# Fitting a minibinder to a Panacea domain protein

This site posed two chemical problems at once: covering a helix rich in aromatic and other nonpolar side chains, and approaching a neighbouring acidic stretch. The target was the antitoxin SocA-like Panacea domain-containing protein from Parapedobacter indicus. Nothing was tested in an assay, so all structures and binding effects here are model predictions.

Target sequence: MNNMYAKHKVENAILYLAERIQRLSMSKATKLLYLADEHAVRKTGAPILWLSYRVDVNGPLTVETFPTQLLRSPIKAFIDDEFSDCEINILQDIVDHYGRYTDKELVEILSREDTLWNRTKKTPGALIDFTQLLDTDYKKAAFEMAYEFQISRISLGDEEK

Starting binder: SEEEVEALAIPMLKLIFSGTQDVLFPPKSPEEVVRALQFLHFMAEEMAKKVGDGNSELKELFEDMADSIEKERRKKERKLEREEKE

Structure prediction before any mutation:
Amino acid sequence: MNNMYAKHKVENAILYLAERIQRLSMSKATKLLYLADEHAVRKTGAPILWLSYRVDVNGPLTVETFPTQLLRSPIKAFIDDEFSDCEINILQDIVDHYGRYTDKELVEILSREDTLWNRTKKTPGALIDFTQLLDTDYKKAAFEMAYEFQISRISLGDEEK
Amino acid sequence: SEEEVEALAIPMLKLIFSGTQDVLFPPKSPEEVVRALQFLHFMAEEMAKKVGDGNSELKELFEDMADSIEKERRKKERKLEREEKE
């Protein structure tokens, strides 16, 4: 299995951003998702979304693709029951700090910040490895356990009847 | 001591994660799941209290685990109530 993400959760993260950011492009949305995942790994040891991000000269790109219809006048309201309060706070922090910038401005800002993308941007095509951000033994343990939990969730799913 | 609490953090993270995983994937009976999640939520909350402000990142990690477990418990409890009415 190559897919680690839960589609519904990722779509709800995109909806969260689209409800709070005017004229959100998918290119900008996926950069904001990257920033949220990096922030989560730095804070808790585990990403929120488990998306794969590829290094590009114009910023991180998701390997996964999402329908642009998610960005147009959201059909459904954000549903928070798949997110912890910490995860919602991270999403809101990303909106607060980065939501007003254009896609082009975000690339410039990311080039000045100490992000994993910025450290690796001279190696285009590589996958972002968030484990390089794990700076304590308990965050390393948290990532390992969260990874196994995510595999079980995707493979065995508790949303089945 | 703070050193003793932090030394317990990794085993407790593993116990809470694996305990939650074991009752959800594959799911045990709804009653077992709700009771197990109540206990695991209590454990995560108690660890957050024991860590305290001495390591705010670790405290928040356990608080986040507790919140996630409680949200899942409420989801399972609502599902159980629907099935009992049908």
């Amino acid at each position: 299995m190559n897919n680690m993400y839960a589609k519904h959760k990722v779509e709800n993260a995109i909806l969260y951003l689209a409800e709070r950011i005017q004229r959100l492009s998918m290119s900008k949305a996926t950069k904001l998702l990257y920033l949220a995942d990096e922030h989560a790994v730095r804070k808790t040891g585990a990403p929120i979304l488990w998306l794969s991000y590829r290094v590009d000269v114009n910023g991180p790109l998701t390997v996964e693709t999402f329908p642009t219809q998610l960005l147009r006048s959201p059909i459904k309201a954000f549903i928070d029951d798949e997110f912890s309060d910490c995860e919602i706070n991270i999403l809101q922090d990303i909106v607060d700090h980065y939501g007003r910038y254009t896609d082009k401005e975000l690339v410039e800002i990311l080039s000045r910040e100490d992000t994993l993308w910025n450290r690796t941007k001279k190696t285009p095509g590589a996958l972002i490895d968030f484990t390089q951000l794990l700076d304590t033994d308990y965050k390393k343990a948290a990532f390992e356990m969260a990874y196994e939990f995510q595999i079980s969730r995707i493979s065995l799913g508790d949303e089945e009847k | 001591s703070e050193e003793e609490v932090e030394a317990l953090a990794i085993p407790m993270l593993k116990l809470i994660f694996s305990g939650t995983q074991d009752v959800l994937f594959p799911p045990k009976s709804p009653e077992e799941v709700v009771r197990a999640l109540q206990f695991l939520h209590f454990m995560a909350e108690e660890m957050a209290k024991k860590v305290g402000d001495g390591n705010s990142e670790l405290k928040e990690l356990f608080e986040d685990m507790a919140d996630s477990i409680e949200k899942e418990r409420r989801k399972k409890e609502r599902k159980l109530e629907r099935e009992e009415k049908e």

The 86-residue binder laid helix 1 along the target's nonpolar face, from Tyr138 to Phe149, while helix 3 reached from Tyr138 to the acidic stretch around Asp85. Each candidate carried binder mutations made on the current lead, initially the starting design.

## Asparagine 55 to serine

Asn55, in a binder loop, hydrogen bonded to the target's Tyr138. With serine there, predicted affinity held level, and the mutation was not kept. Ser55 had no lasting target contact, so the bond may have been dispensable, or offset by shifts elsewhere.

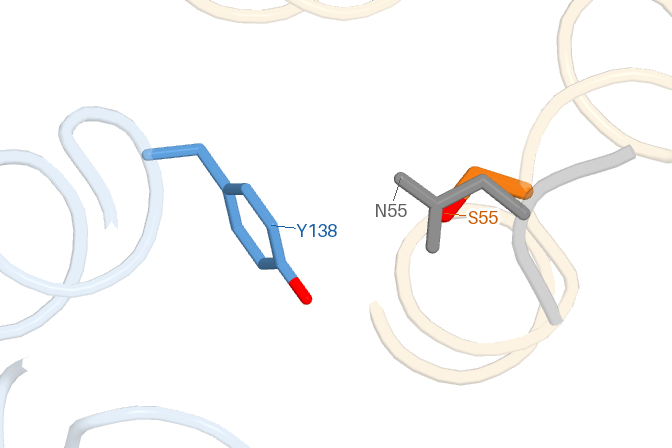
Asparagine 55 to serine beside target Tyr138, with the old side chain gray, the new one orange and target residues blue. Dashes in these pictures mark polar contacts in a single prediction; the text follows the consensus of the predictions, so the two can differ.

## Aspartate 67 to serine

Asp67, on helix 3, hydrogen bonded to the backbone of target Asp85, close to that residue's own negative charge. Serine was predicted to improve binding, and this candidate became the current lead. Ser67 kept the backbone bond and rested against target Ser84 and Asp85, while the binder's Lys71 and Arg78 gained salt bridges to target Asp80 and Asp81. A small, neutral side chain probably relieved repulsion without crowding the loop.

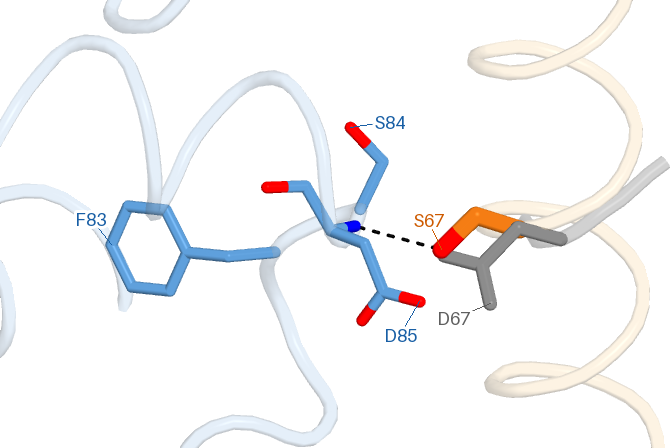
Aspartate 67 to serine, with target Phe83, Ser84 and Asp85.

## Serine 56 to proline and leucine 61 to valine

On helix 3, Ser56 had no consistent target contact, whereas Leu61 lay against target Thr44 and Tyr138. Predicted affinity rose, and both mutations were carried forward. Val61 retained both partners, Pro56 had none, and the binder's Ser67 gained a hydrogen bond to target Asp85. Proline may have steadied the start of the helix, or valine may have fitted more snugly; neither was tried alone.

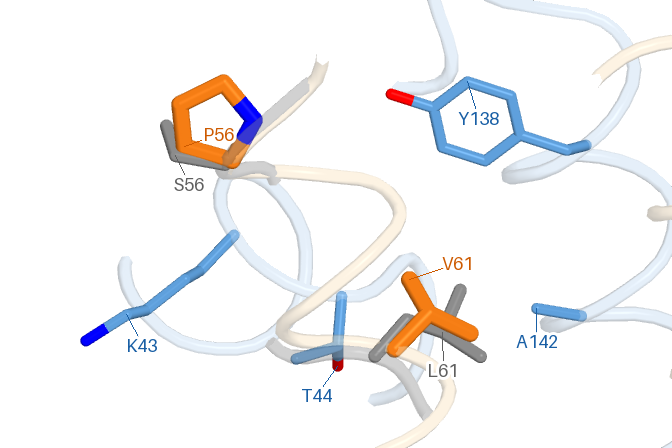
Leucine 61 to valine and serine 56 to proline, with target Lys43, Thr44, Tyr138 and Ala142.

## Leucine 58 to isoleucine

Leu58, early in helix 3, leaned on the target's Tyr138. The isomer was predicted to impair binding and was dropped. Ile58 still reached the ring, but the binder's Asn55 lost its hydrogen bond to it. Branching nearer the backbone may have spoiled a fit that depended on leucine's shape.

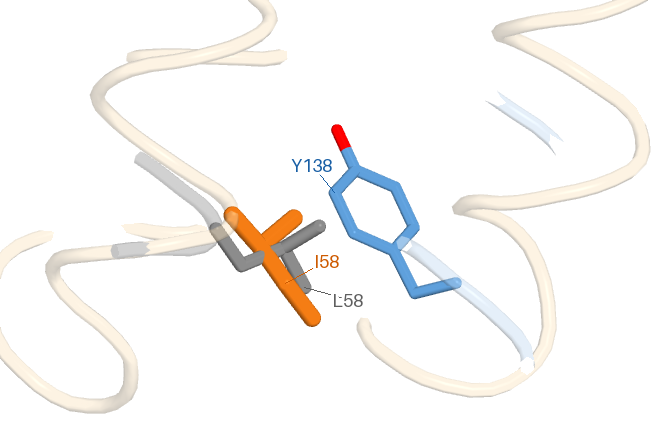
Leucine 58 to isoleucine, beside target Tyr138.

## Arginine 78 to lysine

Arg78, late in helix 3, formed a salt bridge with target Asp81. Predicted binding was essentially unchanged, so arginine stayed. Lys78 made no persistent contact, and the binder's Lys75 also lost a bridge to target Glu82. These peripheral ion pairs probably contributed little, as is common where water competes for the charges.

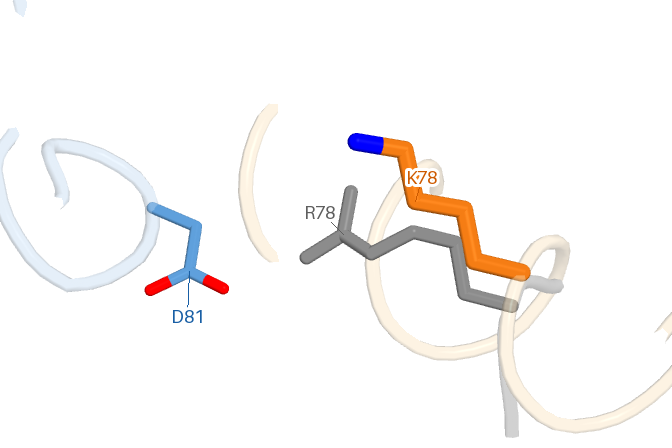
Arginine 78 to lysine, near target Asp81.

## Lysine 14 to arginine and glutamate 60 to glutamine

Lys14 on helix 1 lay against target Met145, and Glu60 on helix 3 against target Lys43 and Cys86. Together the mutations left predicted affinity about where it was, and neither was adopted. Both new residues kept the same partners, suggesting that side chains of similar length could serve here.

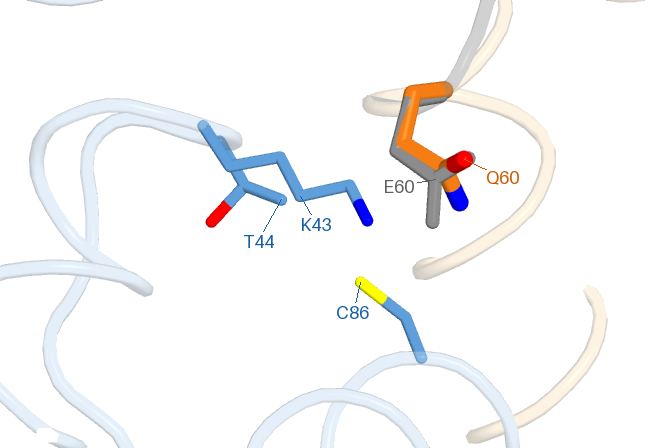
Glutamate 60 to glutamine, with target Lys43, Thr44 and Cys86.

## Lysine 14 to proline

Lys14 met the target's Met145 from the middle of helix 1. Predicted affinity fell with proline, and the current lead stood. Pro14 only grazed Met145; the binder's Ile10 also lost target Asp137 and Ala141, and its Leu13 lost target Tyr138. Proline cannot donate a backbone hydrogen bond and probably distorted the helix, which arginine would not have done.

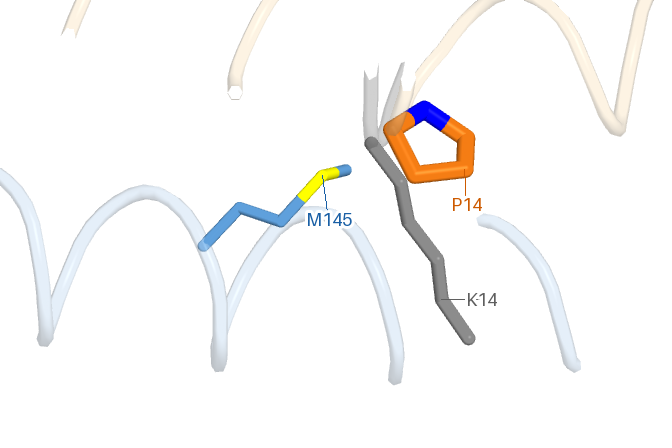
Lysine 14 to proline, beside target Met145.

## Serine 18 to glycine

Ser18, on helix 1, just brushed target Met145. Glycine made no appreciable difference to predicted binding and was not retained. Gly18 had no regular target contact, and the binder's Lys14 also slipped off Met145, so this edge of the interface seemed forgiving.

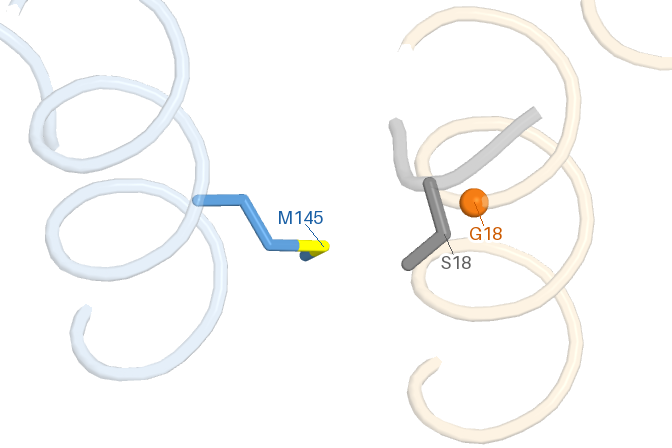
Serine 18 to glycine, near target Met145.

## Leucine 13 to isoleucine

Leu13, on helix 1, touched the target's Tyr138. This mutation raised predicted affinity, making the candidate the current lead. Ile13 held on to Tyr138 and also reached target Ala142. Its branching likely filled the space over the small alanine more fully, burying extra nonpolar surface.

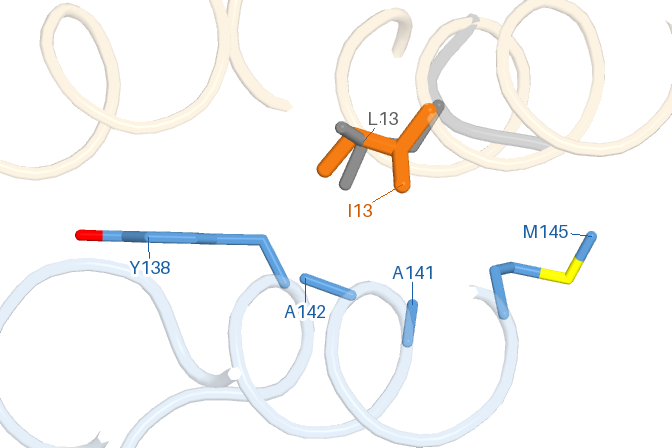
Leucine 13 to isoleucine, with target Tyr138, Ala141, Ala142 and Met145.

## Serine 67 to tyrosine

Ser67 sat against target Ser84 and Asp85, hydrogen bonding to the latter's backbone. Predicted affinity fell sharply, and serine remained. Tyr67 touched the same residues and hydrogen bonded to Asp85, but the binder's Asp64 lost target Thr44 and Cys86, and its Lys71 lost the salt bridge to Asp85. The bulky ring probably wedged helix 3 away, so neutrality alone seemed insufficient here.

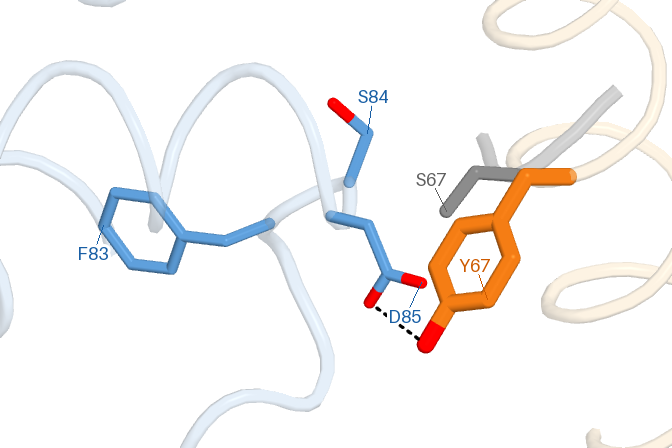
Serine 67 to tyrosine, with target Phe83, Ser84 and Asp85.

## Serine 18 to threonine and arginine 78 to lysine

The binder's Ser18 skimmed target Met145, while its Arg78 paired with target Asp81. The prediction for binding hardly moved, and both mutations were set aside. Thr18 remained a marginal contact and Lys78 again lacked the salt bridge, consistent with both positions being peripheral.

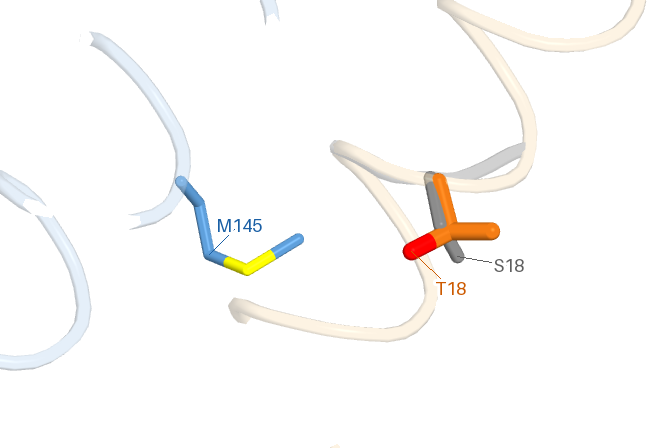
Serine 18 to threonine, near target Met145.

## Alanine 9 to glycine

Ala9, on helix 1, had no sustained contact with the target. Glycine was predicted to impair binding, so alanine was kept. Gly9 had no partner either, and the contacts did not explain the loss. Glycine's flexibility may have loosened the helix next to the binder's Ile10, a cost not evident at position 18, nearer the helix's far end.

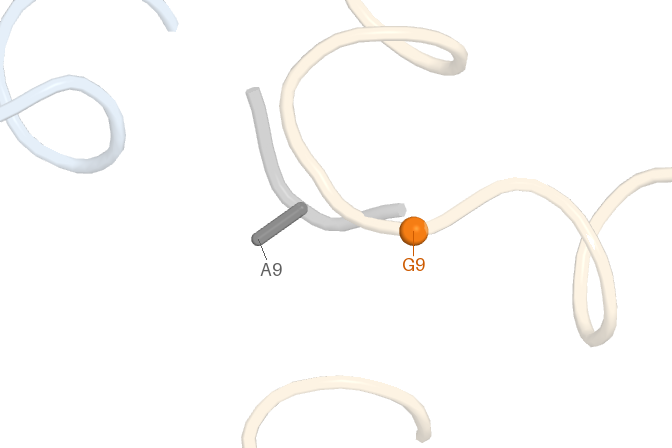
Alanine 9 to glycine, with the old binder overlaid on the new pose and no target residue near enough to draw.

## Leucine 58 to phenylalanine

The binder's Leu58 rested on target Tyr138. A large fall in predicted affinity followed, and the candidate was discarded. Phe58 still met Tyr138, now joined by the binder's Glu57, while its Glu60 lost target Cys86. The ring may have displaced helix 3. Like isoleucine, it suggested that this position needed a particular shape as well as hydrophobicity.

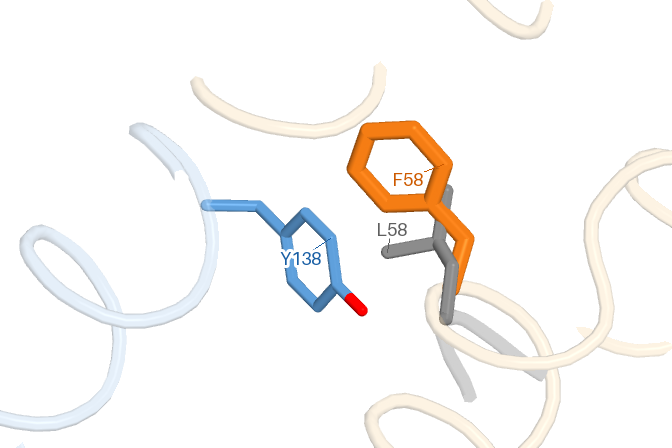
Leucine 58 to phenylalanine, beside target Tyr138.

## Glutamine 21 to serine and aspartate 64 to asparagine

Gln21 on helix 1 touched target Phe149 and hydrogen bonded to target Ser152. Asp64 on helix 3 touched target Thr44 and Cys86 and hydrogen bonded to target Ser84, near the like charge of target Glu87. Predicted affinity stayed much the same, and the current lead was retained. Ser21 kept only Phe149, while Asn64 kept its contacts without the repulsion. A loss and a gain may have cancelled, or both may have been minor.

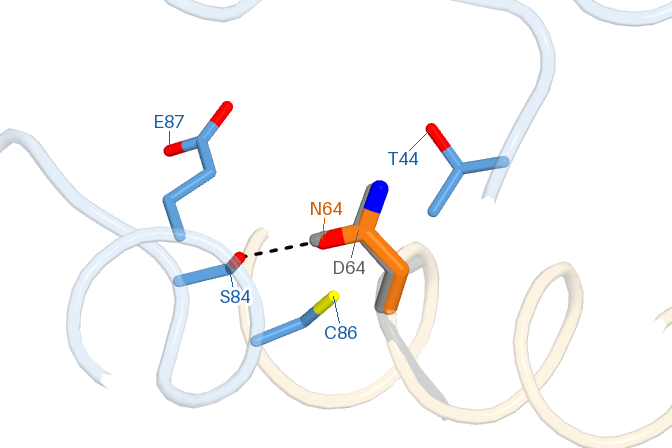
Aspartate 64 to asparagine, with target Thr44, Ser84, Cys86 and Glu87.

## Phenylalanine 17 to tyrosine

Phe17, on helix 1, covered target Met145, Ala146 and Phe149. Tyrosine was predicted to bind about equally well and was not taken forward. Tyr17 covered the same residues with no new hydrogen bond to the target, so the ring probably did the work in both.

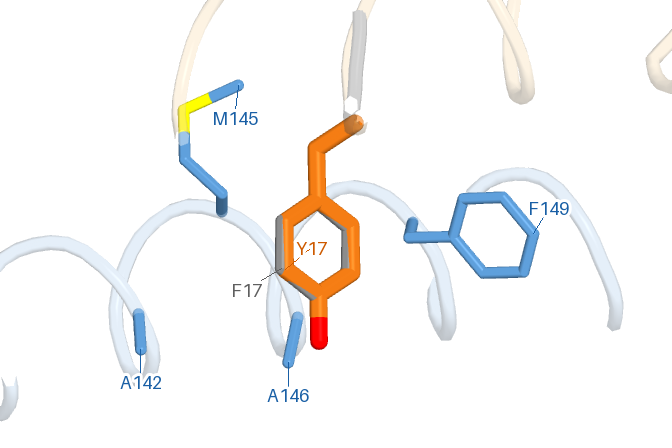
Phenylalanine 17 to tyrosine, with target Ala142, Met145, Ala146 and Phe149.

## The best design

The best design combined leucine 13 to isoleucine, serine 56 to proline, leucine 61 to valine and aspartate 67 to serine. Its predicted binding was far better than the starting design's, and its interface was modelled with confidence.

Final binder: SEEEVEALAIPMIKLIFSGTQDVLFPPKSPEEVVRALQFLHFMAEEMAKKVGDGNPELKEVFEDMASSIEKERRKKERKLEREEKE

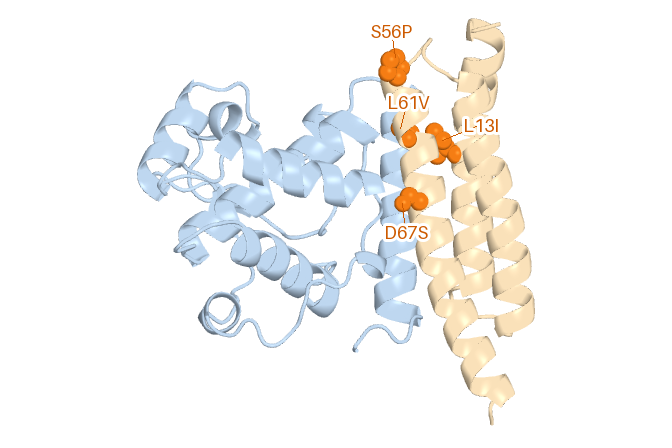
The final complex, with the target pale blue, the binder pale orange and side chains that differ from the start as orange spheres.

## What the predictions favored

On the target's nonpolar helix, the predictions favored closely fitted hydrophobic binder residues: isoleucine at 13 over Tyr138 and Ala142, leucine at 58 against Tyr138, and an aromatic ring at 17 over Met145 to Phe149. The binder's Ile10, Thr20 and Phe25 extended this surface but were never varied. Valine at 61 was favored only in combination with proline at 56.

Beside the target's Asp85, the preference was for a small, neutral hydrogen-bonding residue at binder position 67, with Lys71 supplying a nearby positive charge. Binder positions 18, 55 and 78 appeared tolerant. The things to avoid were negative charge or bulk at 67, isoleucine or phenylalanine at 58, and the helix-weakening glycine at 9 or proline at 14.